Stepwise changes to an antibody Fv against UPF0235 protein A8O14_11255

The starting design was an antibody Fv modelled against UPF0235 protein A8O14_11255 from Polynucleobacter. All structures and effects on binding described here were computed, not measured.

Target: MTPIWLKQTPTGIVLNLHCQPGAKQTKVVGLHDGCLKISLQAPAIENRANEFLLAWLSKQLKIPQKQIQFISGQNSRIKRLEIWSPISPEQIVQQLKP

Starting design: VH: QVQLVQSGAEVRKPGASTKVSCKASGYTLTHNRAHWVRQAPGQGLEWMGIINTNDGKTTYAQKLQGRVTMTRDTSTSTVYMELSSLRSEDTAVYYCARYDLGDYSDDLLRQYWGQGTLVTVSS VL: QSVLTQPSSVSGTPGQRVTISCSGSSSNIANGNVNWYQQLPGTAPKLLIYGNNNRQSGVPDRFSGSKSGTSASLAISGLQSEDEADYYCAAQIENINDMVFGGGTKLTVL

Binder residues are marked HC (heavy chain) or LC (light chain) and numbered sequentially along each chain. Unmarked residues belong to the target.

The Fv sat across the target's strands and adjoining loops. HC Arg33 formed a salt bridge with Glu82, and HC Asn32 and HC Asn52 hydrogen-bonded to the Phe70 backbone. CDR-H3 reached Lys7, Val14 and Arg80, while both chains surrounded Pro10 and Trp84. Each step was compared with the reference, the best design up to that point.

Step 1 was HC Asp106Gly, at a CDR-H3 residue that grazed Lys7. Predicted affinity stayed about the same. Glycine made no lasting contact, suggesting that the aspartate's charge contributed little in this pose.

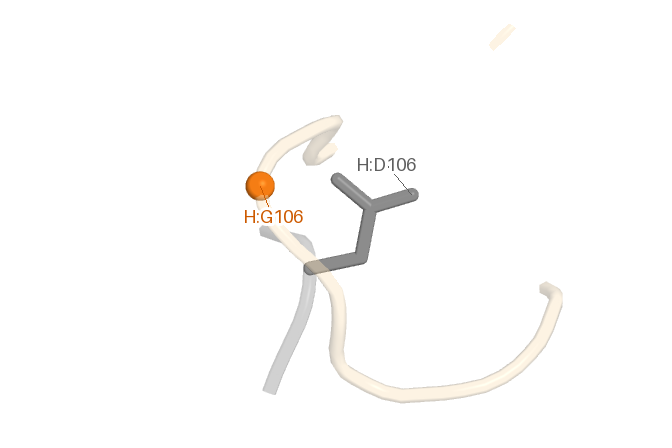
HC Asp106Gly, old binder overlaid on the new pose, with old in gray, new in orange and no target residue (blue in later views) close enough to draw. Each close-up shows one of several predicted models, with close polar atoms joined by dashes; the text goes by what most predictions agree on, which may be fewer bonds.

Step 2, HC Asn32Gln, lengthened the CDR-H1 side chain bonded to the Phe70 backbone. Computed binding hardly moved. Glutamine lost that bond, but HC Tyr99 gained hydrogen bonds to Thr11 and Glu82, which may have compensated.

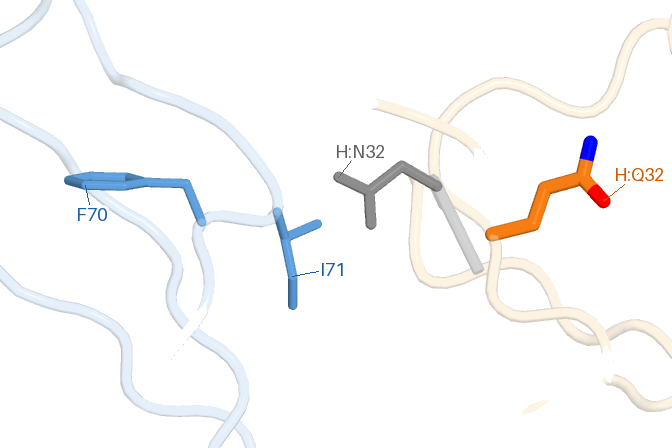
HC Asn32Gln with target Phe70 and Ile71.

In step 3, HC Asp103Leu replaced a CDR-H3 residue whose backbone bonded to Lys7. The variant was neither a better nor a poorer predicted binder. Leucine lay against Arg80 instead, apparently an even trade of a polar contact for a nonpolar one.

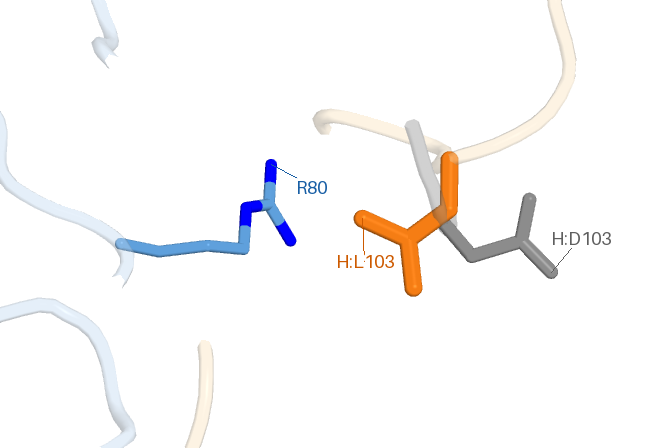
HC Asp103Leu with target Arg80.

Step 4 tried LC Tyr50His, at a framework ring covering Gln8, Thr9 and Pro10. It was predicted to bind about as tightly. Histidine kept Gln8 and Thr9 but left Pro10, so a smaller ring seemed adequate.

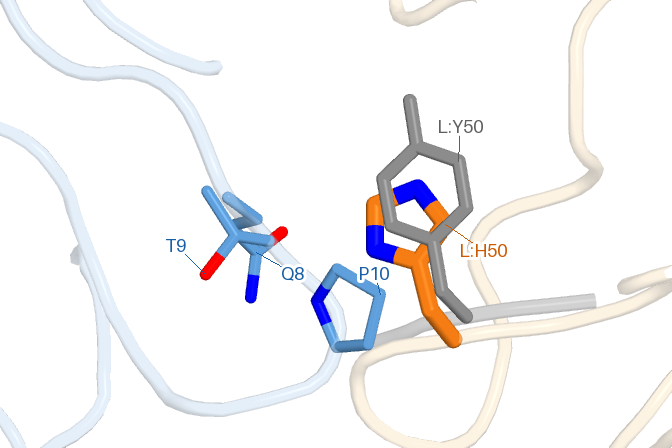
LC Tyr50His with target Gln8, Thr9 and Pro10.

Step 5 was HC Leu101Gln, where the CDR-H3 leucine rested on Thr9, Val14 and Arg80. Predicted affinity was essentially unchanged. The packing disappeared, but new hydrogen bonds, from this residue's backbone to Lys7 and from HC His31 to Arg80, perhaps offset the loss.

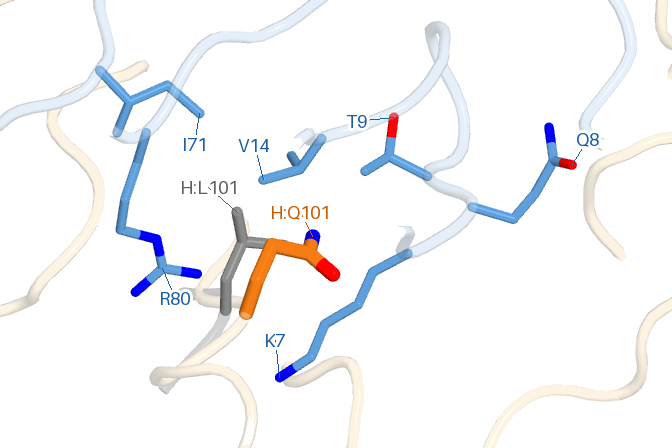
HC Leu101Gln with target Lys7, Gln8, Thr9, Val14, Ile71 and Arg80.

Step 6, LC Gly51Leu, added a side chain where CDR-L2 only skimmed Gln8. Computed binding held level. Leucine fitted against Gln8, Thr9 and Gly12, while HC Arg33 lost its bond to Gln69 and HC Ile50 left Trp84. Gains and losses may have cancelled. None of the changes so far was kept.

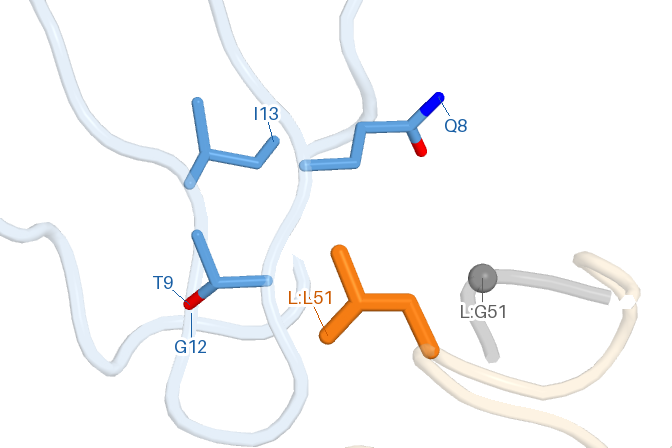
LC Gly51Leu with target Gln8, Thr9, Gly12 and Ile13.

In step 7, HC Ser105Pro altered a CDR-H3 residue in faint contact with Lys7. The variant was predicted to bind more tightly and became the reference. Proline itself only brushed Ile4, Lys7, Asn16 and Arg80. Around it, the HC Asp107 backbone gained a bond to Lys7, and HC Tyr104 left Asn16 and Cys35. Proline restricts backbone rotation, so the benefit probably came from reshaping the loop.

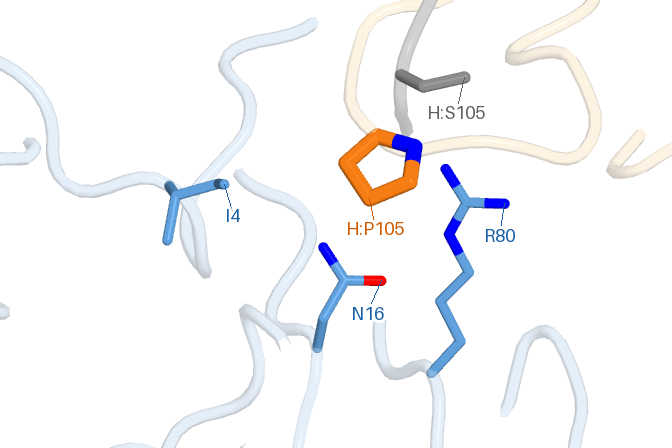
HC Ser105Pro, old binder overlaid on the new pose, with target Ile4, Asn16 and Arg80.

Step 8 was HC Lys57Gln, at a CDR-H2 lysine lying against Gln69. Predicted affinity was similar, and lysine stayed. Glutamine kept the contact and added a hydrogen bond to Gln69, which may have been worth little more than the bonds to water it replaced.

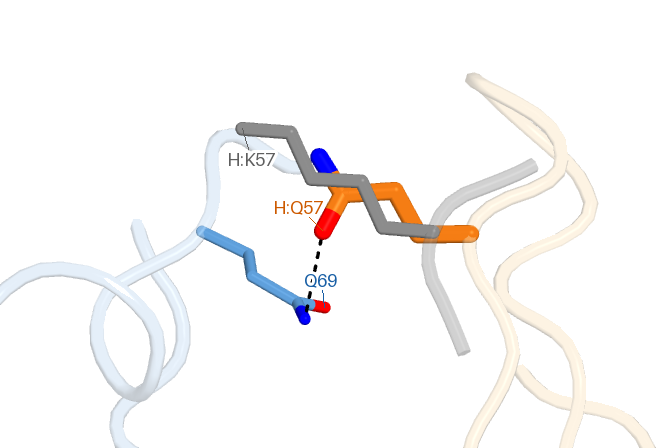
HC Lys57Gln with target Gln69.

Step 9, LC Asn97His, changed a CDR-L3 residue that both leaned on and hydrogen-bonded to Trp84. Computed binding showed no clear shift, and the change was dropped. Histidine retained only the packing, suggesting that those hydrogen bonds were dispensable.

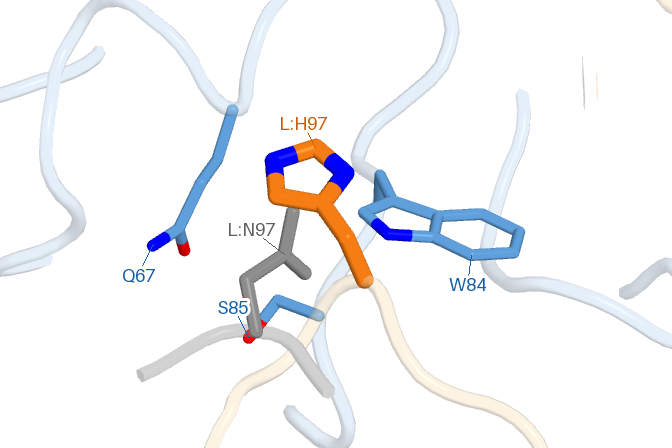
LC Asn97His with target Gln67, Trp84 and Ser85.

Step 10 tried LC Glu94Pro, where the CDR-L3 glutamate touched Pro86. This was a better predicted binder and was carried forward as the reference. The proline settled against Trp84, and across the interface HC Pro105 now pressed on Ile4 and Gly34. A rigid nonpolar ring likely suited the tryptophan, though the wider adjustment may also have helped.

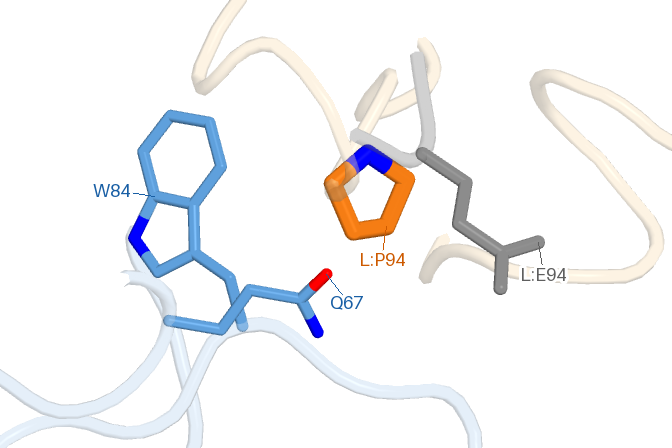
LC Glu94Pro, old binder overlaid on the new pose, with target Gln67 and Trp84.

In step 11, HC His31Glu replaced a CDR-H1 residue loosely touching Ile71, Ser72 and Arg80. Predicted affinity remained much the same, so histidine was retained. Glutamate only grazed Ile71 and formed no salt bridge with Arg80, apparently leaving its charge unused.

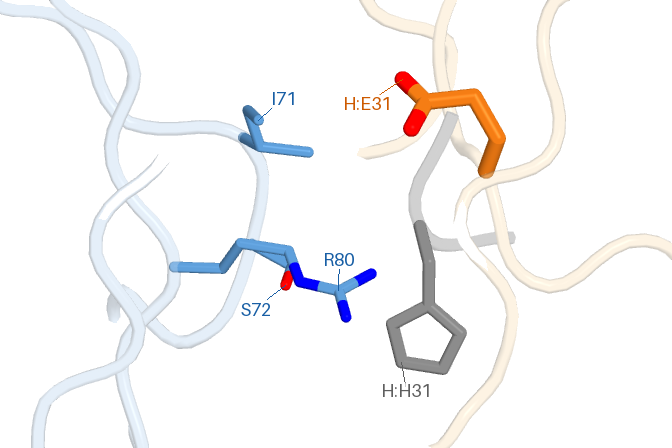
HC His31Glu with target Ile71, Ser72 and Arg80.

Step 12 was LC Asp98Leu, at a CDR-L3 position on the fringe of Trp84. It was predicted neither to stabilize nor to destabilize the complex and was set aside. Leucine found no stable contact, probably being poorly placed to reach the ring.

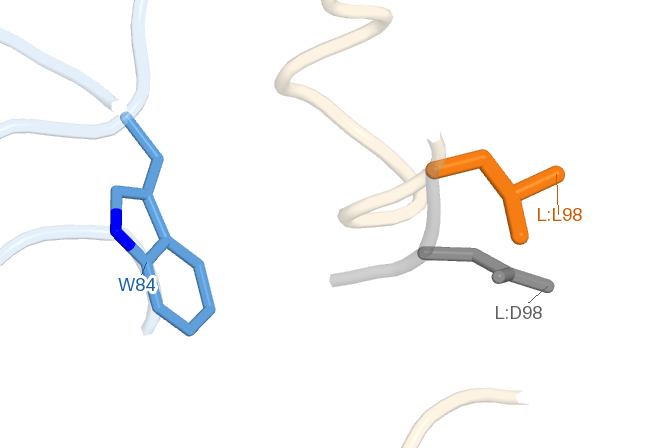
LC Asp98Leu with target Trp84.

Step 13 combined HC His31Asn and HC Asn52Val. The histidine lightly touched Ile71, Ser72 and Arg80, and the CDR-H2 asparagine bonded to the backbone of Phe70 and Ile71. Computed binding went down, and the reference stood. HC Asn31 stayed marginal, while HC Val52 merely skimmed the strand. Valine's side chain cannot hydrogen-bond, making it the likelier cause, although neither change was tested alone.

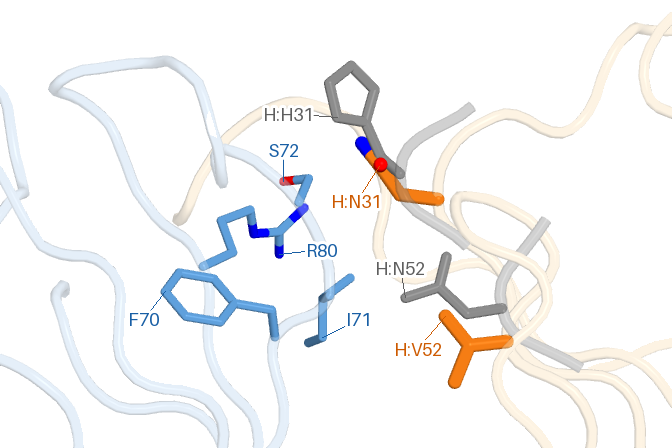
HC His31Asn and HC Asn52Val with target Phe70, Ile71, Ser72 and Arg80.

Step 14 paired HC Gly102Ser in CDR-H3 with LC Asn95Met in CDR-L3. The old residues bonded through their backbones to Arg80 and Lys66, respectively. The pair was predicted to destabilize the complex and was not kept. Serine preserved the Arg80 bond, but methionine made no persistent contact. The pose shifted, parting HC Asn52 from Phe70 and HC Pro105 from Ile4 and Lys7. Either change could have disturbed its loop.

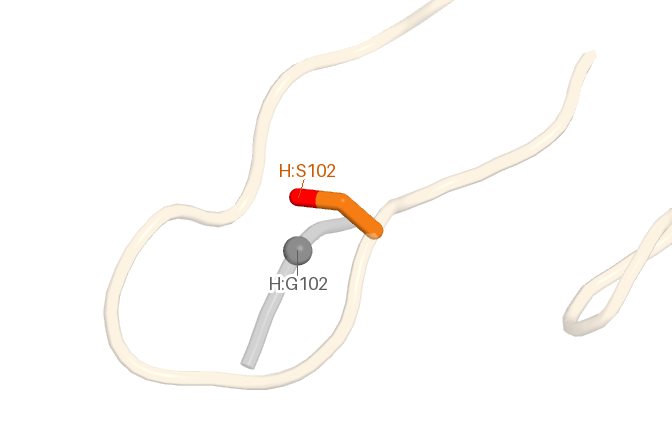
HC Gly102Ser, with no target residue close enough to draw.

Step 15, HC Pro105Glu, replaced the proline that by now rested on Ile4, Asn16 and Gly34 and bonded through its backbone to Lys7. This variant was predicted to bind more weakly, so proline remained. Glutamate had no steady contact, and the Lys7 backbone bonding moved to HC Asp103 and HC Asp106. As with serine earlier, the loop probably lacked the shape and snug fit that proline allowed.

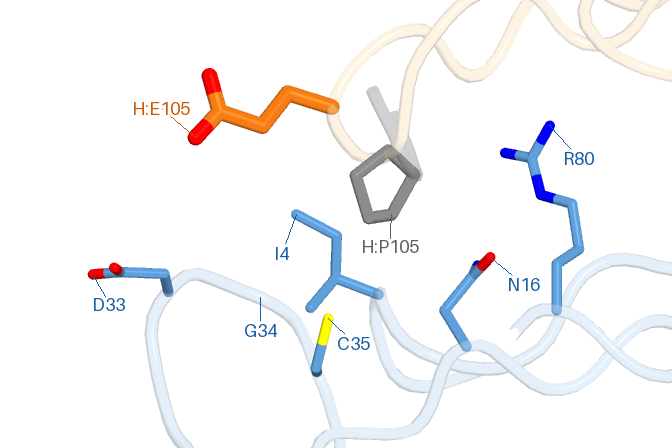
HC Pro105Glu with target Ile4, Asn16, Asp33, Gly34, Cys35 and Arg80.

Step 16 combined LC Gln92Phe and LC Asn97Arg in CDR-L3. The glutamine bonded to the Thr11 backbone and touched Trp84, while the asparagine now only brushed Lys66, Gln67, Gln69 and Trp84. Predicted affinity was higher, and both changes were kept. Phenylalanine packed against Thr11 and Trp84. Arginine lay along Trp84 and bonded to the Lys66 backbone, and HC Thr59 also met Trp84. Fuller enclosure of the tryptophan plausibly explained the gain, but the credit could not be divided between the changes.

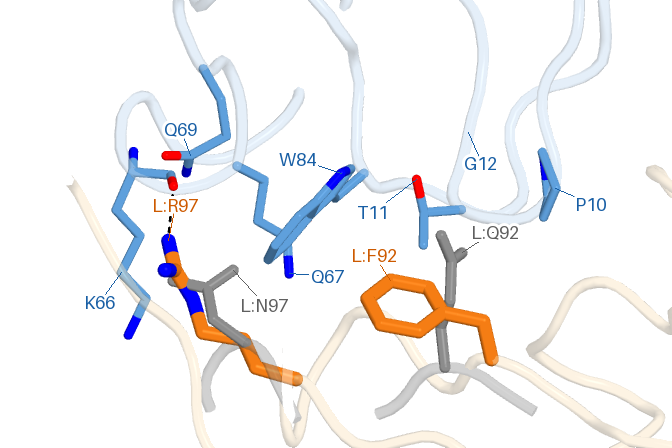
LC Gln92Phe and LC Asn97Arg with target Pro10, Thr11, Gly12, Lys66, Gln67, Gln69 and Trp84.

The best design carried HC Ser105Pro, LC Glu94Pro, LC Gln92Phe and LC Asn97Arg. It was a far better predicted binder than the start, with a confidently modelled interface.

Final design: VH: QVQLVQSGAEVRKPGASTKVSCKASGYTLTHNRAHWVRQAPGQGLEWMGIINTNDGKTTYAQKLQGRVTMTRDTSTSTVYMELSSLRSEDTAVYYCARYDLGDYPDDLLRQYWGQGTLVTVSS VL: QSVLTQPSSVSGTPGQRVTISCSGSSSNIANGNVNWYQQLPGTAPKLLIYGNNNRQSGVPDRFSGSKSGTSASLAISGLQSEDEADYYCAAFIPNIRDMVFGGGTKLTVL

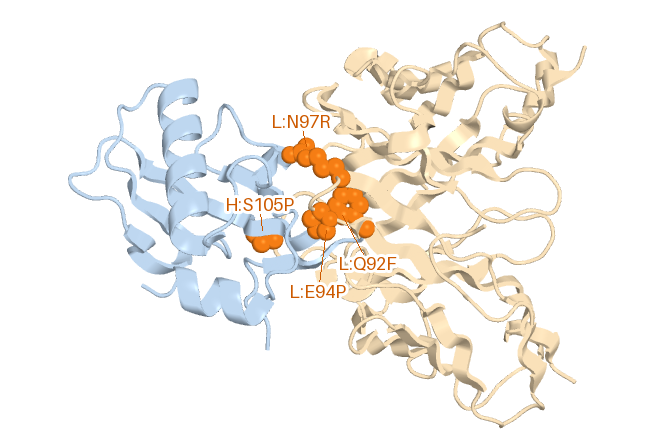
The whole final complex, target pale blue and binder pale orange, with side chains that differ from the start as orange spheres.

Overall, the predictions favored surrounding Trp84 with rings and long side chains: LC Pro94, and LC Phe92 together with LC Arg97. They also favored proline at HC 105, beside Asn16 and Gly34, in a loop that bonded through its backbone to Lys7 and Arg80. The Phe70 and Ile71 backbone appeared to want a small polar partner such as HC Asn52. The salt bridge from HC Arg33 to Glu82 and the packing of HC Tyr99 and LC Asn35 on Pro10 were present at both start and finish, but those residues were never varied.

Isolated extra contacts at Gln8, Gln69 or Arg80 brought no predicted gain. The predictions argued against glutamate at HC 105 and against the pairs HC His31Asn with HC Asn52Val, and HC Gly102Ser with LC Asn95Met, which both cost hydrogen bonds to the target's backbone.